# Mutating a nanobody against a cupin

Target cupin sequence: MKVNVDDISGTLVKDNETYVVFDNTTLNKLILSKTILYPEKSTTGHKHPGQEEIYHFVHGHGTIEVDALTQEVSPGSIVLINDGAFHRVHNVSSYENLVFVCIFDGKRDH

Starting nanobody sequence: DVQLQASGGGSVQAGGSLRLSCVASQNITRFQLTGWYRQVPGSQRERVALINRDKLIYAGSVEGRFTISRDNAKNSIYLQMNNLKPEDSAVYYCRALNYFNYWGQGTQVTVSS

In silico complex, binder last:
Amino acid sequence: MKVNVDDISGTLVKDNETYVVFDNTTLNKLILSKTILYPEKSTTGHKHPGQEEIYHFVHGHGTIEVDALTQEVSPGSIVLINDGAFHRVHNVSSYENLVFVCIFDGKRDH
Amino acid sequence: DVQLQASGGGSVQAGGSLRLSCVASQNITRFQLTGWYRQVPGSQRERVALINRDKLIYAGSVEGRFTISRDNAKNSIYLQMNNLKPEDSAVYYCRALNYFNYWGQGTQVTVSS
């Protein structure tokens, strides 16, 4: 199965004032997720014990916290999140969404 | 850059029907999410019916009574509302979402008992 970052073919799992999140659960062990994070919003910071994550940013500009490290992100940025590492994404734009896809092992706990 | 024009609201008695239309100034197939939300004064906007690419999503309170559809050739999204109830009274907003978050100006629906 092929998908595109513009349409990952998934289920809308979150729709609130901060973001929308879509999950494609076609695979058994990995979840493909897409987040559209609204201007000046941030994801909830959290840790995923037992899960590794890959973030791939496709539109917009922001920062990501991974434990004590904060780095700028932009289209093409790929960030590897080790098992148990804290992570939180910030959209620093006042006018456009920060869009990224994630791949994580296991099930959505949050 | 993208403008959404909502229309079709009005006053009807309970049990009646209305059809809302939303016309986009650009190709609606570019958006991950399109559809309708509604808002009663003093409350936050709530989801009514959405198109996530090709998957239709309905709020439980409207399922079976409302039908969302789109016409890609006309860049339009429609909401057919049947068996309307007083609790459906609200301002209905259409939405288009991908890299930017676009909202229509809203159209008032009033259902009297």

Numbering is sequential along each chain, not by an antibody scheme. The site spans the target's loop from D6 to G10, strand residues including L12, D15, V20, F22, I36, H59 and V99, and nearby Y38 and N97. The binder meets it with all three CDR loops and part of its framework.

Every structure and every change in binding here is computed, not measured. Each mutant is built from, and compared with, the working design, meaning the best so far. Mutated positions always belong to the binder.

## L to W at position 97, Y to L at 99

In CDR3, L97 rests on target V20, I36 and Y38. Y99 lies against target H59 and V99 and hydrogen-bonds to D6 and N97. The predicted call on this pair is much worse. No reliable pose emerges, so the cause could be either the bulky tryptophan or the lost ring.

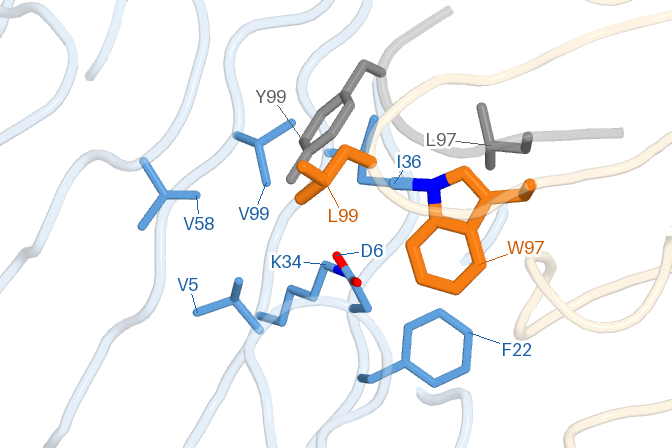
Mutations at 97 (L to W) and 99 (Y to L) near target I36 and V99, with old side chains gray, new ones orange and target residues blue. These views use one predicted model apiece and draw its polar contacts as dashes; some don't hold up in repeat predictions, and the text doesn't count them.

## N to S at position 52, R to G at 53, I to E at 57, L to I at 97

In CDR2, N52 touches target F22 and hydrogen-bonds to G10's backbone, R53 engages target D6 and forms a salt bridge with D7, and I57 contacts target L12. L97 changes too. Here, predicted binding stays about where it was.

S52 retains only target F22, I97 only I36, and G53 and E57 hardly reach the target. Binder Q32, however, gains hydrogen bonds to target D7 and I8's backbone, perhaps offsetting the losses.

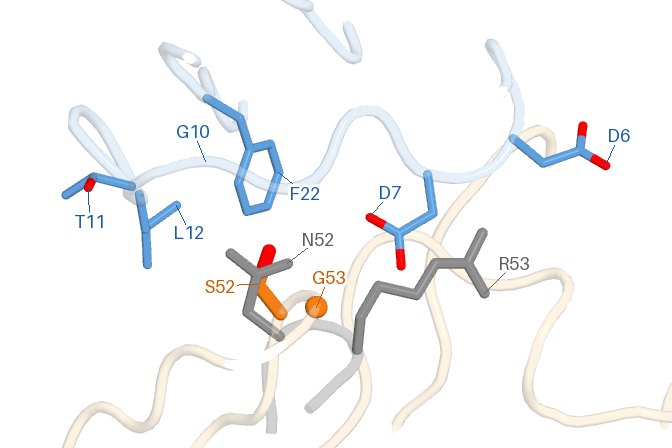
Mutations at 52 (N to S) and 53 (R to G) near target D7, G10 and F22.

## N to M at position 52

This mutant replaces only the amide that bonds to target G10. Against the working design, the predicted advantage goes to the working design. The pose is uncertain, but a long, nonpolar methionine plausibly suits this backbone edge poorly.

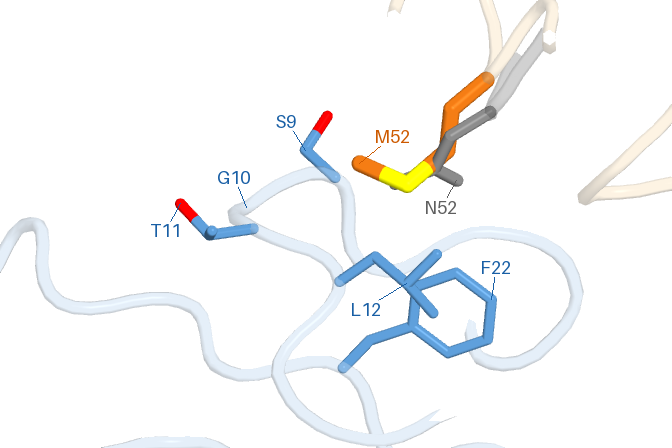
N to M at 52 near target G10 and F22.

## R to G at position 53

R53 bonds to target D6's backbone and pairs with D7. When glycine alone is introduced, binding is expected to strengthen, and this becomes the working design.

G53 only grazes target D7, and binder Y37 loses its bond to target D15. Yet binder Q32 now contacts target D7 and hydrogen-bonds to it and to I8's backbone. Removing arginine may let CDR1 settle against this loop, a gain apparently worth more than the salt bridge.

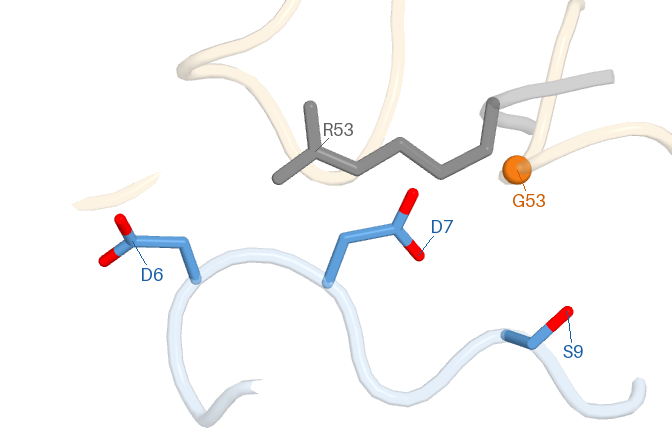
R to G at 53 near target D6, D7 and S9.

## R to K at position 30

R30, in CDR1, only brushes target D6. Checked computationally, lysine looks about equivalent and is not kept. It preserves the charge and the same marginal contact.

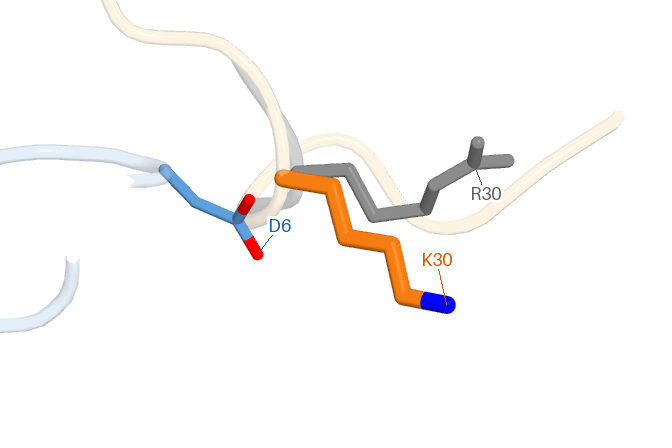
R to K at 30 beside target D6.

## R to K at position 30, Q to L at 32

R30 skims target D6, whereas Q32 hydrogen-bonds to target D7, K34 and I8's backbone and also touches F22 and I36. Think of this pair as a large predicted downgrade, with no dependable pose.

Since K30 alone is neutral, the evidence points to L32. Leucine is similar in size to glutamine but cannot make its side-chain hydrogen bonds.

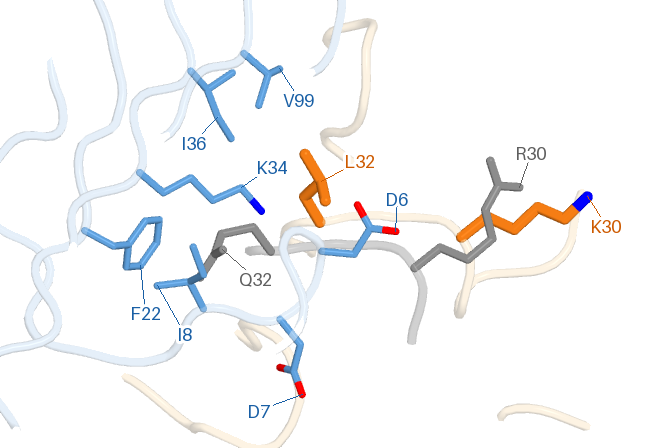
Mutations at 30 (R to K) and 32 (Q to L) near target D6, D7, I8 and K34.

## L to K at position 97, F to L at 100

L97 sits on target V20 and I36, and F100 on target H59, Y95 and E96. The computed verdict is far worse, and the binder cannot be placed with confidence. Burying a charge against nonpolar residues would be costly, though the two mutations cannot be separated.

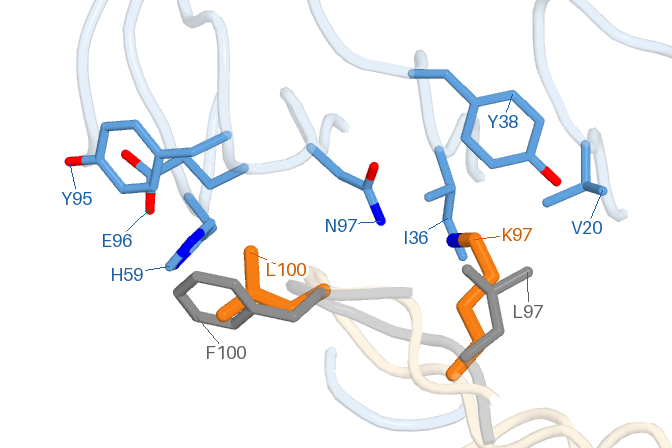
Mutations at 97 (L to K) and 100 (F to L), laid onto the earlier design's pose, near target V20, I36 and Y95.

## I to L at position 28, N to R at 98, Y to F at 99, F to D at 100

I28 has no steady target contact. N98 hydrogen-bonds to target D6, K34 and N97, Y99 bonds to target D6 while lying on H59 and V99, and F100 covers target H59, Y95 and E96. With these four, predicted binding gets better, and all are carried forward.

Binder R98 and R30 now form salt bridges with target D6. F99, lacking the hydroxyl, contacts target V5, V58, H59 and V99. L28 remains uninvolved and D100 makes only glancing contact. Charge pairing and a nonpolar ring among valines probably help, but no mutation is isolated.

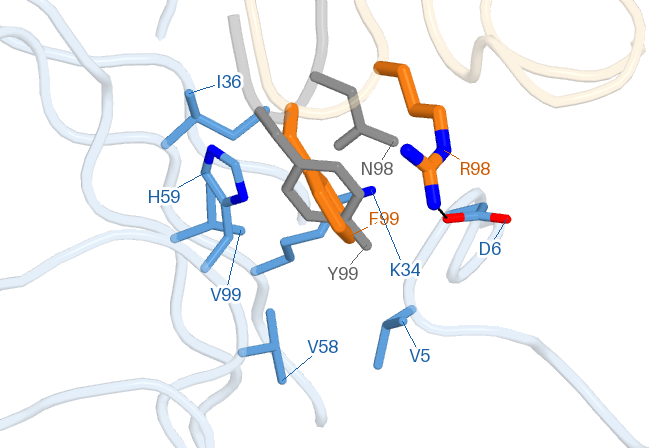
Mutations at 98 (N to R) and 99 (Y to F) near target V5, D6, V58 and V99.

## L to Y at position 33, G to W at 53, R to Y at 95, F to Q at 99

L33 touches target L12, G53 grazes target D7, R95 pairs with target D15 and bonds to Y38, and F99 occupies the valine patch. In the predicted comparison, the working design wins by a wide margin. The mutant has no trustworthy pose. Added bulk, lost charge and a polar residue at 99 could each contribute.

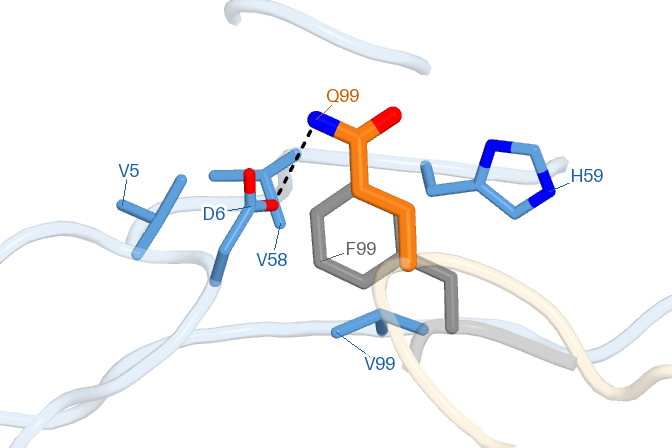
F to Q at 99 near target V5, V58, H59 and V99.

## R to K at position 30, I to M at 57, L to T at 97, F to S at 99

R30 now pairs with target D6, I57 touches target L12, and L97 and F99 cover their nonpolar patches. When these mutations are applied, binding is predicted to weaken sharply.

M57 keeps its contact, but K30 loses the salt bridge, T97 shifts to target F22, and S99 scarcely meets the target. Small polar side chains likely leave both patches underfilled.

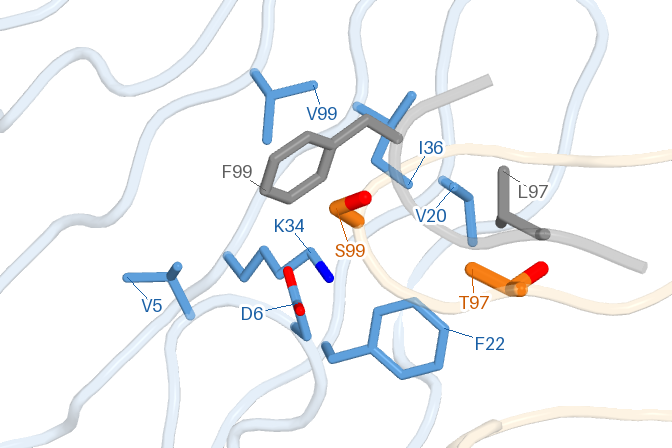
Mutations at 97 (L to T) and 99 (F to S) near target V20, F22, I36 and V99.

## R to W at position 30, L to V at 50, L to Y at 97, F to L at 99

L50 lightly touches target L12 and D15, while R30, L97 and F99 contact target D6 and the nonpolar patches. Modelled together, the four look like a major downgrade, and no convincing pose appears. As in the first mutant, an aromatic at 97 accompanies leucine at 99, so blame remains unassigned.

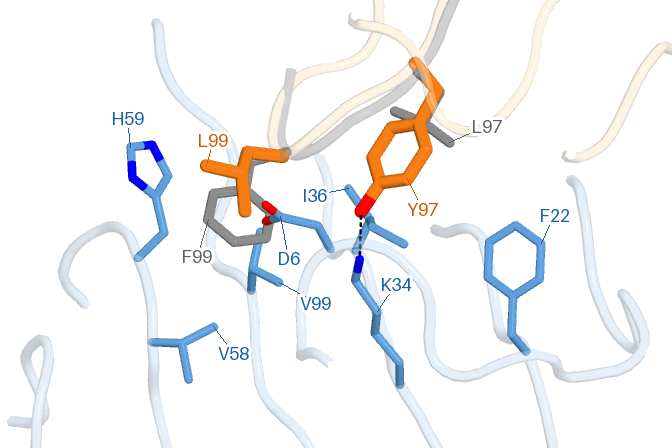
Mutations at 97 (L to Y) and 99 (F to L) near target I36, V58 and V99.

## L to Y at position 50, N to D at 101

L50, in CDR2, hardly reaches target L12 and D15. N101, in CDR3, touches and hydrogen-bonds to target Y38. Count this pair as a predicted upgrade, which becomes the working design.

Y50 lies against target L12, as binder R47 now does, while binder I57 loses that contact. D101 keeps its hold on target Y38. The larger ring may cover the leucine better, and aspartate can accept tyrosine's hydrogen bond, but neither is tested alone.

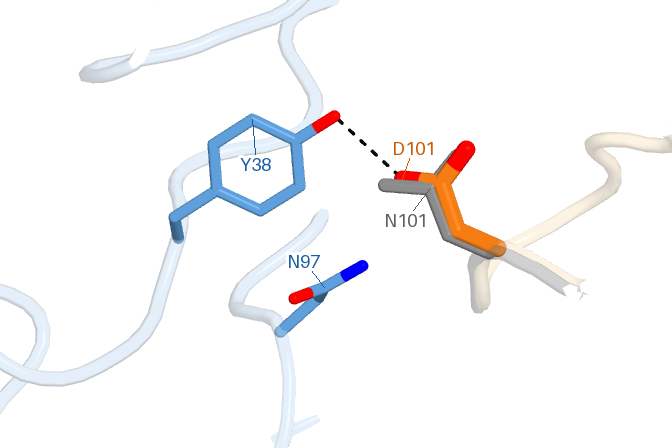
N to D at 101 near target Y38 and N97.

## L to I at position 97

L97 spans target V20 and I36. The predicted call on its isomer is worse. I97 keeps target V20 but loses I36, suggesting that branching nearer the backbone prevents it from reaching both. The earlier tie involving I97 also included G53, which may have masked this cost.

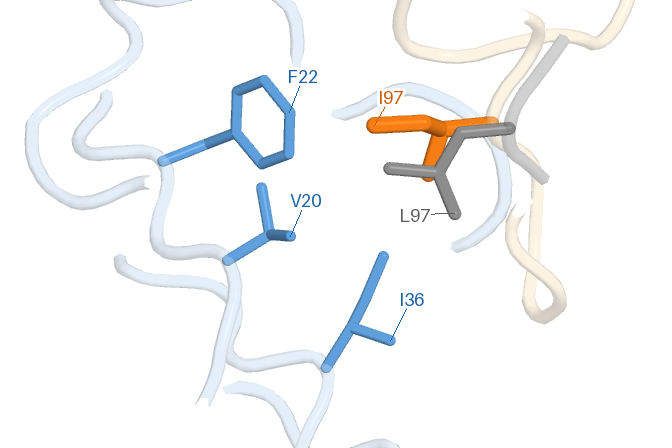
L to I at 97 near target V20, F22 and I36.

## F to K at position 99

F99 contacts target V5, V58, H59 and V99, and its backbone bonds to target N97. With lysine, predicted binding gets worse. K99 keeps the backbone bond and target H59 but loses the valines, probably because a slender, charged chain cannot substitute for a flat nonpolar ring.

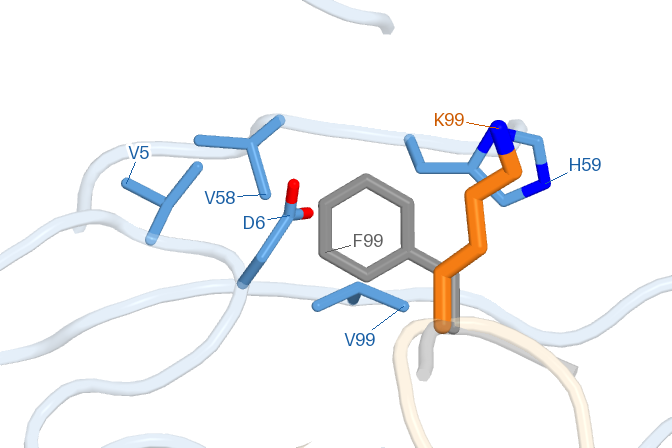
F to K at 99 near target V5, V58, H59 and V99.

## R to G at position 30, N to D at 52, R to I at 98, F to Y at 99

R30 and R98 pair with target D6, N52 bonds to target G10, and F99 sits among the valines. Between this mutant and the working design, the prediction strongly favors the working design.

The salt bridges to target D6 vanish, and D52 puts a negative charge near target D7. Y99 preserves the ring's contacts and bonds to target D6, so electrostatics is the likelier explanation.

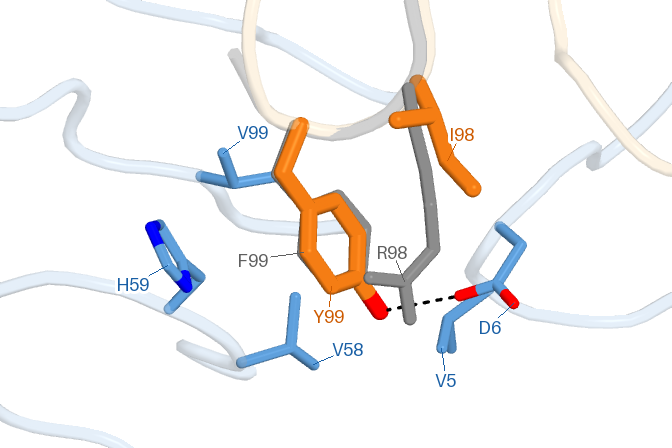
Mutations at 98 (R to I) and 99 (F to Y) near target D6, V58 and V99.

## F to T at position 99

F99 covers target H59 and the valines around it. When threonine replaces it, binding is expected to weaken greatly. T99 keeps only target V99 and the backbone bond to N97, and binder R98 loses its salt bridge to target D6. The ring therefore seems both to fill the patch and to position its neighbor.

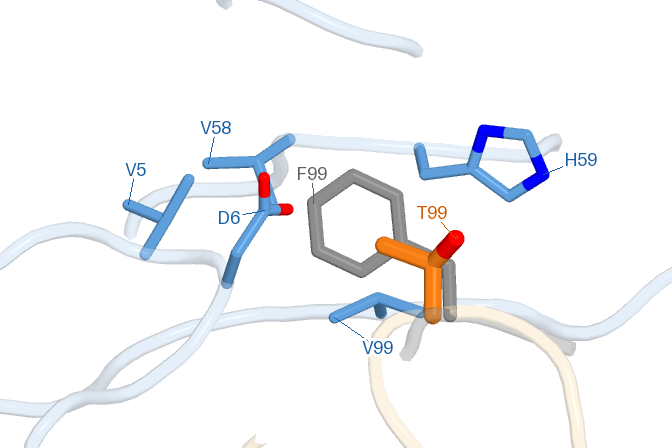
F to T at 99 near target V5, D6, V58 and V99.

## What this target wants

The best design carries L28, Y50, G53, R98, F99, D100 and D101, and is predicted to bind far better than the start, with a confidently modelled interface.

Final sequence: DVQLQASGGGSVQAGGSLRLSCVASQNLTRFQLTGWYRQVPGSQRERVAYINGDKLIYAGSVEGRFTISRDNAKNSIYLQMNNLKPEDSAVYYCRALRFDDYWGQGTQVTVSS

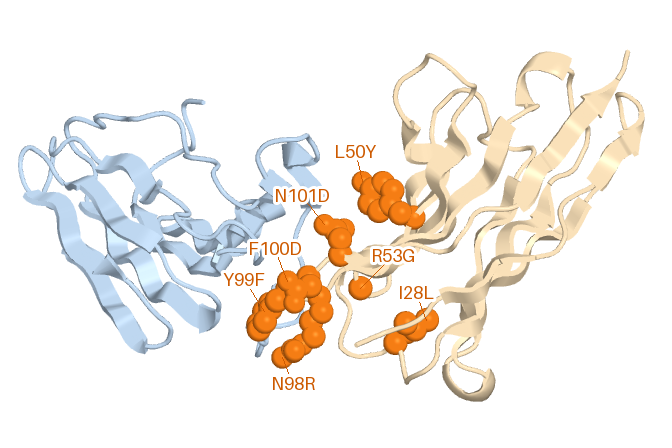
The final complex, with the target pale blue, the binder pale orange and side chains that differ from the start as orange spheres.

The predictions favor an aromatic ring at binder position 99, phenylalanine in the best design, against target V5, V58, H59 and V99. They favor leucine at 97 across target V20 and I36, glutamine at 32 to bond with the target's D7 loop and K34, and glycine over arginine at 53. Asparagine at 52 suits target G10's backbone.

Less directly, they support arginines at binder 30 and 98 facing target D6, with Y50 on target L12 and D101 at target Y38. Binder R47 and R95 pair with target D15, though neither is tested alone.

They disfavor small or charged side chains at 99, even isoleucine at 97, and nonpolar replacements at 32 or 52. Negative charge near target D6 and D7 is probably also best avoided.